The starting design was a 92-residue helical minibinder that rested its second and third helices against a HIT domain-containing protein from a Candidatus Bathyarchaeota archaeon. Every structure described here was predicted and every binding outcome was inferred from those models, with nothing measured.

Target sequence: MKALNCPLCELDLAEEKIYFEDNSFIVLRTRSLKGHKERIMIVWKQHDHTISYKAQERALDILSRIGRKVFGYTPKFVIMDSTFATINDHWHLVVSDLDPKSEDFDQILATRWIRVVDNTLAVESEARNVQVG

Starting binder sequence: SLRARRGKRYIIRLLRRKLEELKRAVDRYERYGDVGELQYAEQDAFFAIFDARDIALAAGVDMEWFERARDAMWAYFDGEREAVREAERLLG

Structure prediction before any mutation:
Amino acid sequence: MKALNCPLCELDLAEEKIYFEDNSFIVLRTRSLKGHKERIMIVWKQHDHTISYKAQERALDILSRIGRKVFGYTPKFVIMDSTFATINDHWHLVVSDLDPKSEDFDQILATRWIRVVDNTLAVESEARNVQVG
Amino acid sequence: SLRARRGKRYIIRLLRRKLEELKRAVDRYERYGDVGELQYAEQDAFFAIFDARDIALAAGVDMEWFERARDAMWAYFDGEREAVREAERLLG
Repeated sequence: MKALNCPLCELDLAEEKIYFEDNSFIVLRTRSLKGHKERIMIVWKQHDHTISYKAQERALDILSRIGRKVFGYTPKFVIMDSTFATINDHWHLVVSDLDPKSEDFDQILATRWIRVVDNTLAVESEARNVQVG
Repeated sequence: SLRARRGKRYIIRLLRRKLEELKRAVDRYERYGDVGELQYAEQDAFFAIFDARDIALAAGVDMEWFERARDAMWAYFDGEREAVREAERLLG
């Protein structure tokens, strides 16, 4: 279902930098980088406020694959769930590097719905936490 | 294997902590109506489950057990109160 006047329903895909697309999701570079080197979002293709946890799990699998490529220049990036901070009637996640010089750094740290992903430590943490010998 | 056993123990510890935090958020929601805190705890638990899946795969943990625990927690997020008992049983 699409809603008129929803910017996420009316994405002009011919003018966007798209990293991934399938029947359910689009991953694209955001138009406003807010001082980040890269800033991307994953957008559910229907006008739904929420999506199933299985769909959310799949979205994170897609982001893990794409994000490790896009943010390979930095050991950390952040995933921001934007559904709680404002009235947001179209499910998406925003992802950026974690850069103290960015315009929105303090806003990111104040956001209750962030997840910091550590590209280096995620692999190392797994090894340390589950290593047998 | 020792790796799988250690990996499972870590996952249980992590997910039990998130489930307890979520149960407290539910209690605060029932007392004070704080929807934002509940949504935060649900999202935090969801991300923990996502990370735990990668650990389970890498350590060779029984994925049937993990998926049942995940599904029980997801059902609890959806408001199915009885699912919390299954989640607690699987994480105990």

Binder helix 2 laid F46, F47 and F50 around L60 on a target helix. At one end of this aromatic patch, binder Q39, Y40 and Q43 gathered around the target's loop residue W113. At the other, binder D51 paired with target R115, and binder R53 with target E57 and D61. Helix 3 added a salt bridge from R70 to target E57, and set W74, F77 and D78 against target Y53.

The first variant, F47E in helix 2, reduced predicted binding. The phenylalanine had lain against target L60 and R115, and with glutamate there the binder could not be placed reliably. A carboxylate might in principle pair with the arginine, but it was probably a poor substitute for a ring covering the leucine.

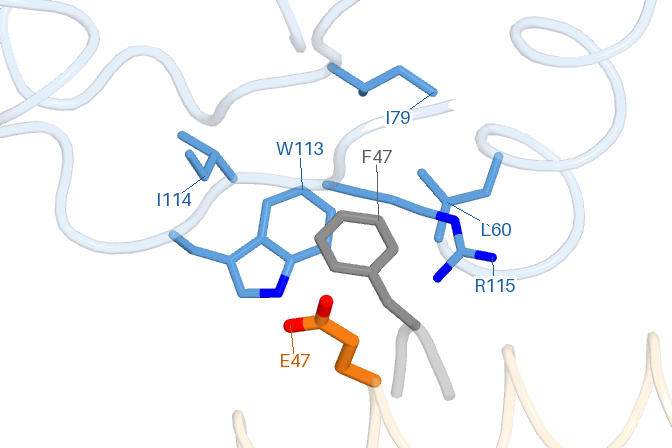
F47E beside target L60, I79, W113 and R115, with the old side chain in gray, the new one in orange and target residues in blue. Here and below, any dashes link polar atoms that lie close in one sampled model; the text follows the consensus of the predictions, so the two can differ.

Q39M+R70N reduced predicted binding sharply and left no dependable model of the complex. Binder Q39 had leaned on target W113, while R70 had formed a salt bridge with target E57. Asparagine is short and neutral, so losing that bridge is a plausible cause, although the two mutations were not separated.

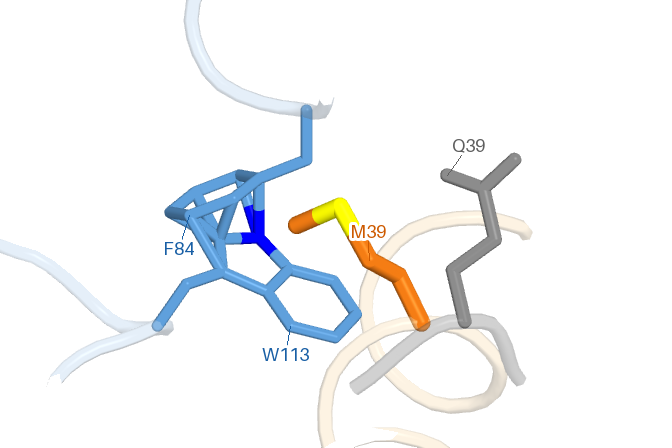
Q39M near target F84 and W113, with the variant superimposed on the earlier design's pose.

With G36N+D78V, predicted binding was also greatly reduced. G36 in helix 2 had only grazed target W113, D78 in helix 3 had rested on target Y53, and the variant had no well-defined position. Asparagine adds bulk where there was no side chain, and the β-branched valine sits poorly in helices, so either could have been responsible.

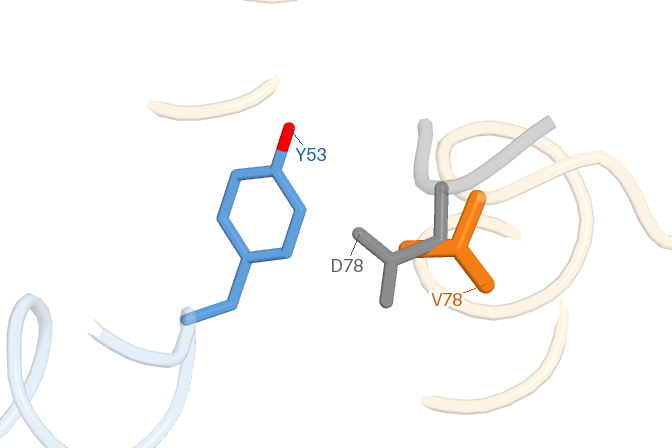
D78V next to target Y53.

F46L, a single mutation in helix 2, strongly reduced predicted binding. The ring had sat among target Y53, Q56, E57 and L60, spanning about two turns of the target helix. Leucine is still hydrophobic, yet no convincing docking remained, which suggests that this site needed the reach and flat face of phenylalanine.

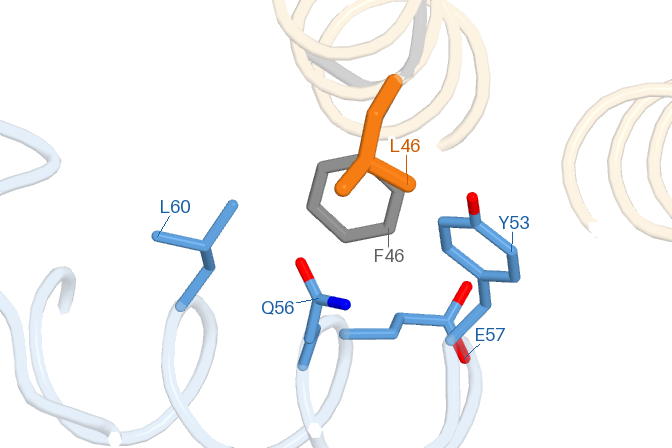
F46L among target Y53, Q56, E57 and L60, with the variant overlaid on the earlier design's pose.

Q43R improved predicted binding. The glutamine, on helix 2, had hydrogen-bonded to target D81 and touched W113. Arginine gave up the tryptophan contact but formed a salt bridge with D81 and a hydrogen bond to target Q56, while binder Q39 picked up target F84. A long cationic side chain apparently suited the aspartate better than a neutral amide did. This variant replaced the starting design as the current lead.

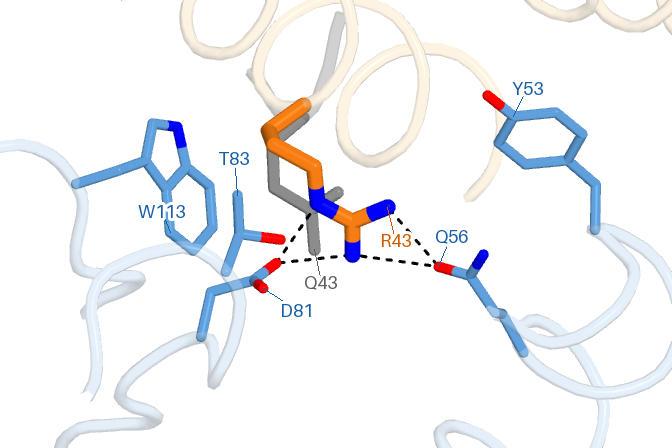
Q43R with target Q56, D81, T83 and W113.

Adding D51T to that lead reduced predicted binding. The aspartate on helix 2 had been paired with target R115, whereas threonine found no lasting partner. The likely cost was a salt bridge surrendered with nothing in return, perhaps compounded by placing a β-branched residue in the helix.

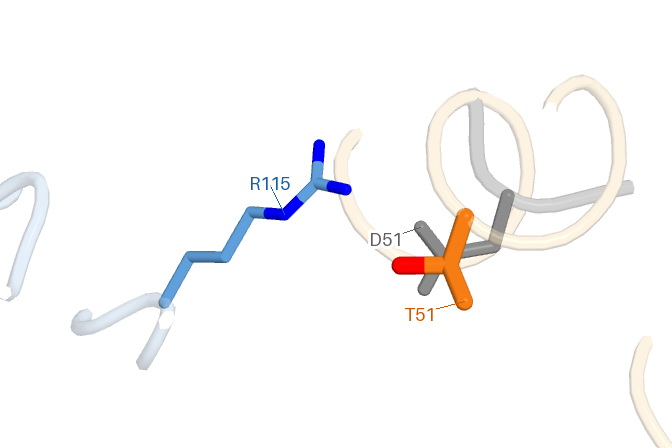
D51T beside target R115.

Predicted binding was heavily reduced by D78I. The aspartate had contacted target Y53, and with isoleucine the binder's placement became uncertain. This echoed the variant containing D78V, now without a second mutation, and suggested that a β-branched hydrophobic side chain either disturbed helix 3 or fitted badly beside the tyrosine.

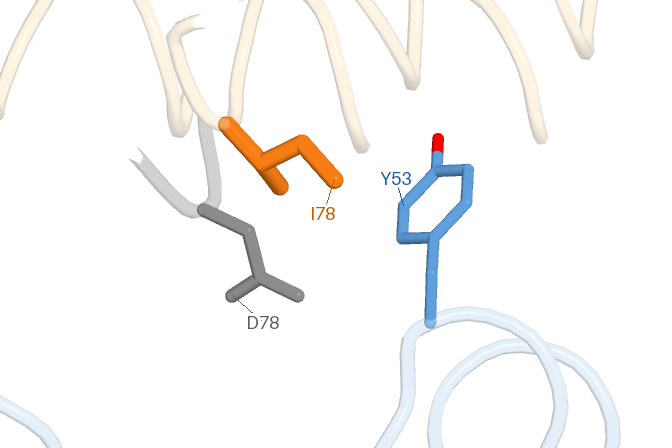
D78I next to target Y53.

F50Y, in helix 2, improved predicted binding. Tyrosine kept the ring's contacts with target E57, L60 and D61, reached R115, and hydrogen-bonded to both the side chain and the backbone of D61. Binder Q39 lost its contact with target F84. The ring lay where a hydrophobic surface meets an acidic one, so the hydroxyl probably added polar bonds without sacrificing packing. The current lead became Q43R+F50Y.

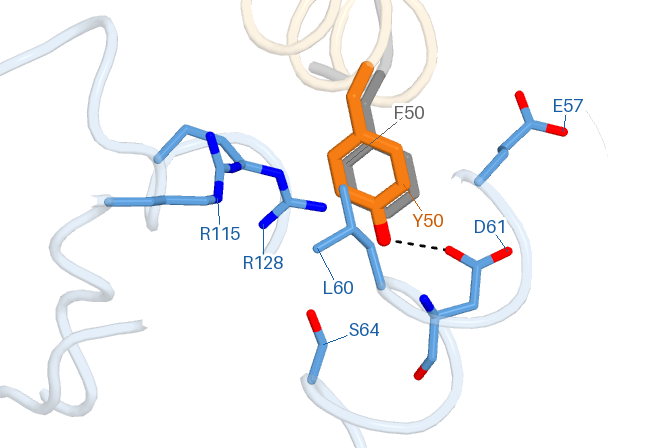
F50Y among target E57, L60, D61, S64 and R115.

The pair D51Q+D54L, also in helix 2, improved predicted binding. Q51 lost the salt bridge to target R115 and made no stable contact, while L54, replacing an aspartate with no regular partner, just brushed the target loop at L121, A122, V123 and S125. The binder also moved, bringing its E42 against target Y53 and its R43 against target T83 and F84, and taking its Y40 off target W113.

Leucine may have been a better neighbor for that partly hydrophobic loop, and the new seating may have repaid the lost bridge, but neither mutation can be credited alone. Both were carried forward, making the current lead Q43R+F50Y+D51Q+D54L.

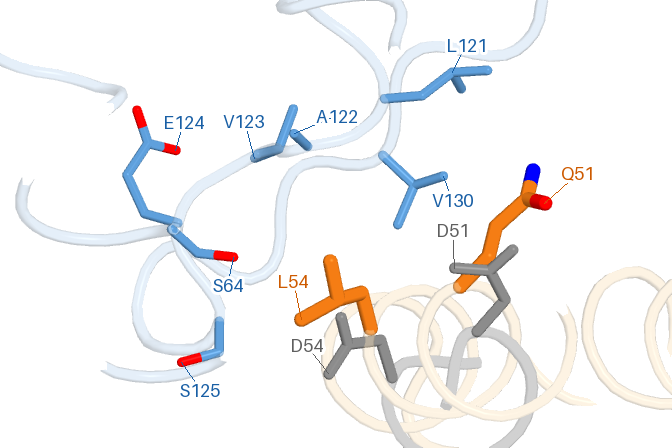
D51Q+D54L with target S64, the stretch from L121 to S125, and V130.

R53E reduced predicted binding by a wide margin. This helix 2 arginine had bridged target E57 and D61, and reversing its charge left no credible bound arrangement. A glutamate facing those carboxylates would be expected to turn attraction into repulsion.

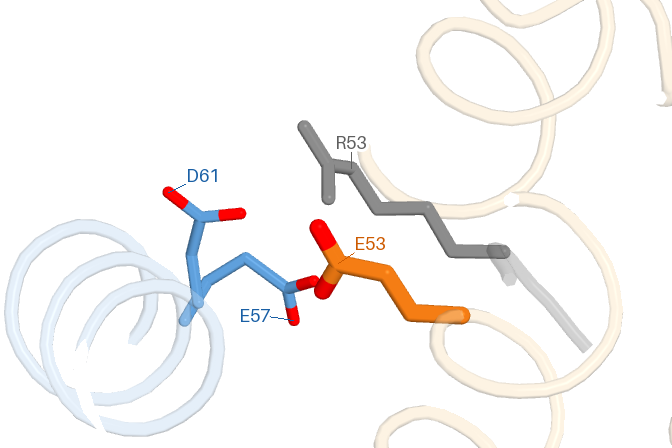
R53E with target E57 and D61.

For R3Q+F46Y, predicted binding was severely reduced. R3, on binder helix 1, had donated a hydrogen bond to the backbone of target R128, and F46 had nestled against target Y53, Q56 and L60. The variant's model was too uncertain to read new contacts from, and this pair by itself could not show which mutation mattered.

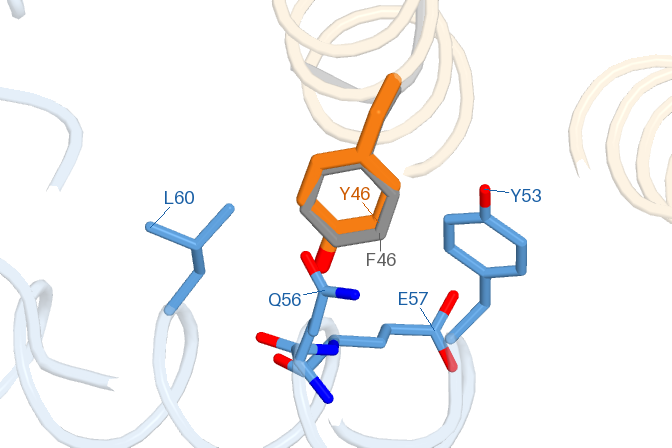
F46Y from the double mutant, with target Y53, Q56, E57 and L60.

F46Y alone greatly reduced predicted binding as well. Tyrosine still met target Y53, Q56 and L60 and even hydrogen-bonded to the backbone of E57. However, the binder shifted, so that its R43 left target T83 and F84 while its A58 reached target V123. Accommodating the hydroxyl may have pushed the binder out of a better position. Taken with F46L, this pointed to a site closely matched to phenylalanine, and it showed that F46Y could account for the preceding loss without R3Q.

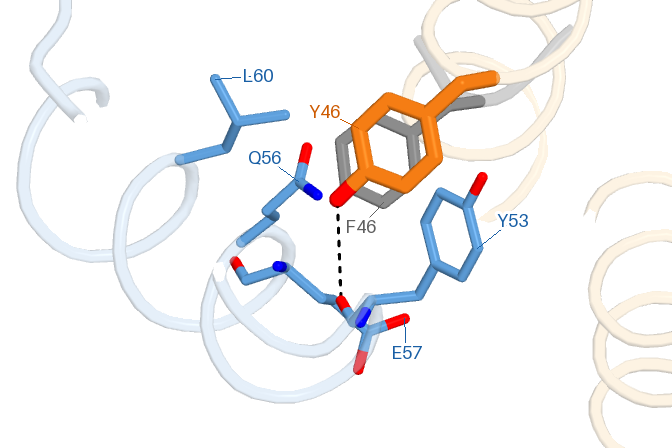
F46Y as a single mutation, with target Y53, Q56, E57 and L60.

E37Y+Y50A left predicted binding much reduced, with no trustworthy placement of the binder. In the current lead, binder E37 formed a salt bridge with target R112, and Y50 covered target E57, L60 and D61 while hydrogen-bonding to D61, S64 and the backbone of L60 and D61. Alanine could replace little of that, which makes it the likelier culprit, but the salt bridge was removed at the same time.

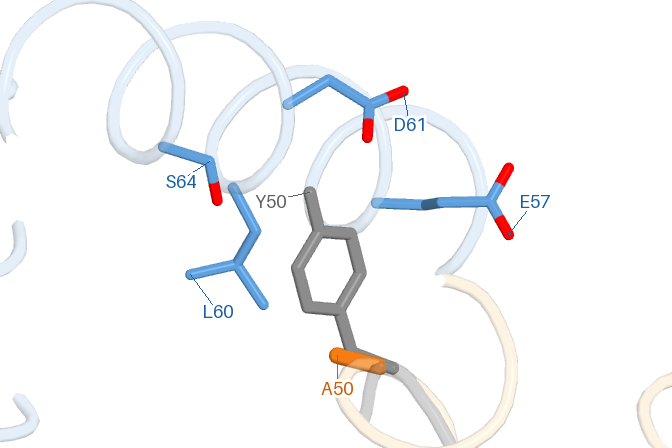
Y50A near target E57, L60, D61 and S64, with the variant placed on the earlier design's pose.

With R53K+F77M, predicted binding was essentially unchanged. Lysine preserved the salt bridges to target E57 and D61, and methionine on helix 3 took over the contact with target Y53. Binder F46 gained a contact with target E57, while binder E42 let go of target Y53. Each replacement seemed to retain the chemistry that mattered, positive charge in one case and nonpolar bulk in the other. Neither was carried forward.

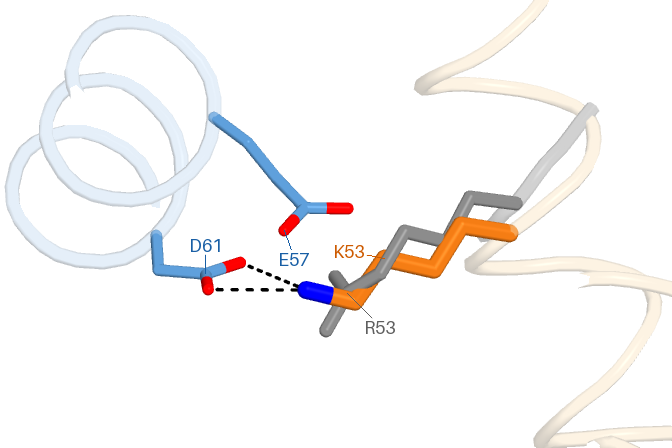
R53K with target E57 and D61.

D44L, in helix 2, sharply reduced predicted binding. The aspartate had made only glancing contact with target R115, and leucine made none that persisted, so the local contacts do not explain so large an effect. The binder did settle differently: its Y40 and R43 met target W113 and its Q39 met F84, while its E42 lost target Y53 and its R43 lost T83. D44 may have helped indirectly to hold the lead's orientation.

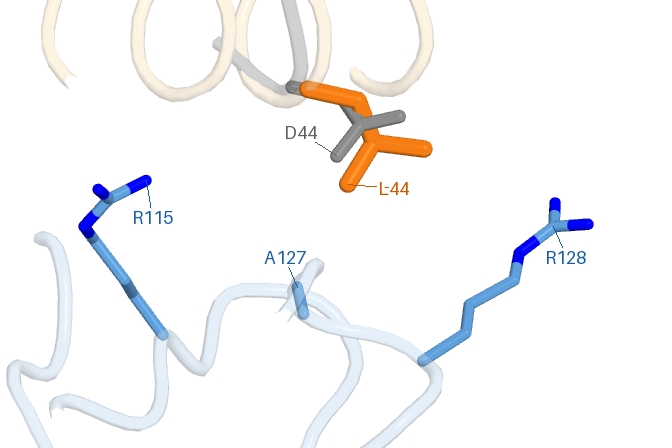
D44L with target R115, A127 and R128.

Predicted binding was reduced by R43K. Lysine kept the salt bridge to target D81 and the hydrogen bond to Q56, but the packing against T83 and F84 and a backbone hydrogen bond to target R115 disappeared. As the binder moved, its E42 lost target Y53 and its F47 lost target I79, though its Y40 regained W113. Charge alone was apparently insufficient here, and arginine's longer reach and flat guanidinium group probably contributed.

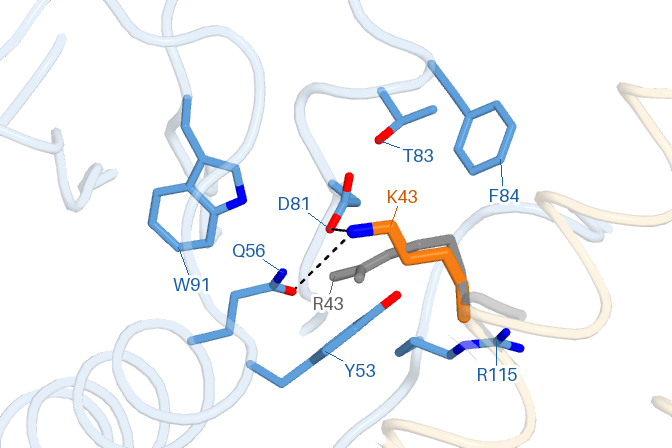
R43K among target Q56, D81, T83, F84 and R115.

L57V left predicted binding about the same. Neither side chain at this helix 2 position engaged the target consistently, and the only contact gained was between binder Q39 and target F84. That fits a position outside the working interface, and the current lead kept its leucine.

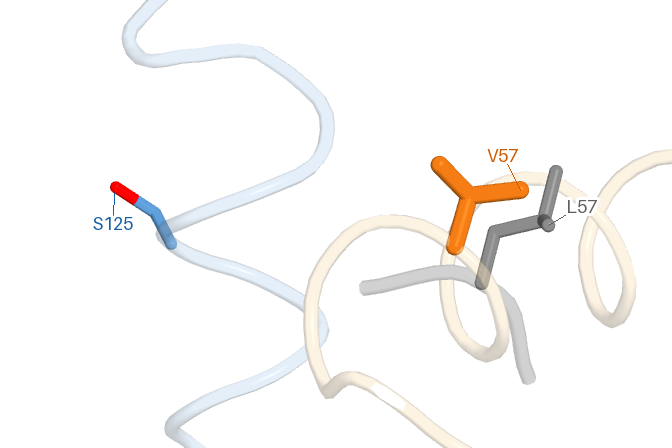
L57V with target S125.

After D78S, predicted binding was effectively unchanged, and the mutation was not retained. Serine only skimmed target Y53, where aspartate had made fuller contact, and the binder shifted without evident cost. Neither the charge nor the packing of D78 therefore seemed essential, and the loss with D78I more likely came from what isoleucine introduced.

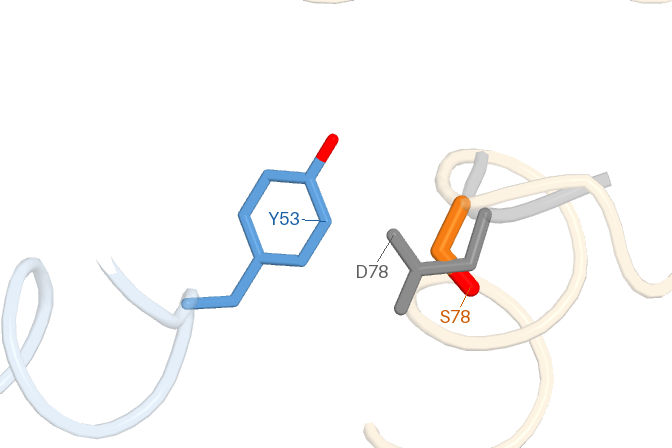
D78S next to target Y53.

The best design in the series was Q43R+F50Y+D51Q+D54L, with a confidently modelled interface and predicted binding greatly improved over the start.

Final binder sequence: SLRARRGKRYIIRLLRRKLEELKRAVDRYERYGDVGELQYAERDAFFAIYQARLIALAAGVDMEWFERARDAMWAYFDGEREAVREAERLLG

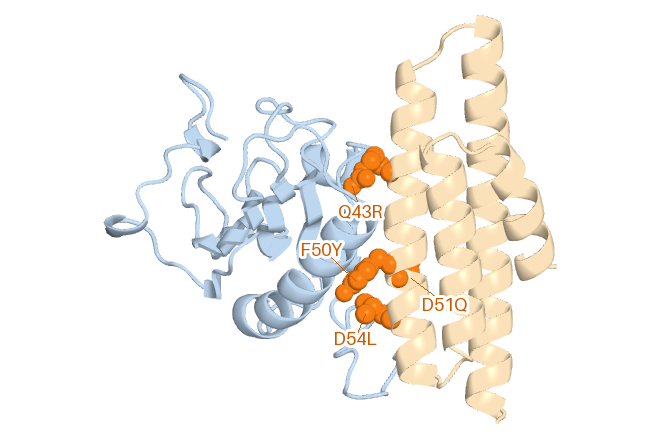
The whole final complex, with the target in pale blue, the binder in pale orange and the side chains that differ from the start as orange spheres.

For this target, the predictions favored an aromatic patch on binder helix 2 centered on target L60, with different needs at each position. Binder position 46 needed phenylalanine, since both leucine and tyrosine were costly, and position 47 preferred phenylalanine to an acid. Position 50 did best with tyrosine, whose hydroxyl could reach target D61 and S64. The same added hydroxyl thus helped at one site and hurt a helical turn away.

Around that patch, the models favored positive charges facing the target's acids. Arginine did better than lysine or glutamine at binder position 43, opposite target D81, while either arginine or lysine appeared to serve at position 53, opposite target E57 and D61. On helix 3, the best design kept R70 paired with target E57, and W74 and F77 against target Y53, although W74 was never varied and methionine seemed acceptable at 77. Binder Q51 and L54 were favored as a pair, and valine at 57 and serine at 78 were tolerated.

The predictions argued against an acid at binder position 47 or 53, threonine at 51, a β-branched hydrophobic residue at 78, and leucine in place of D44, a residue that mattered far more than its slight contact with the target suggested.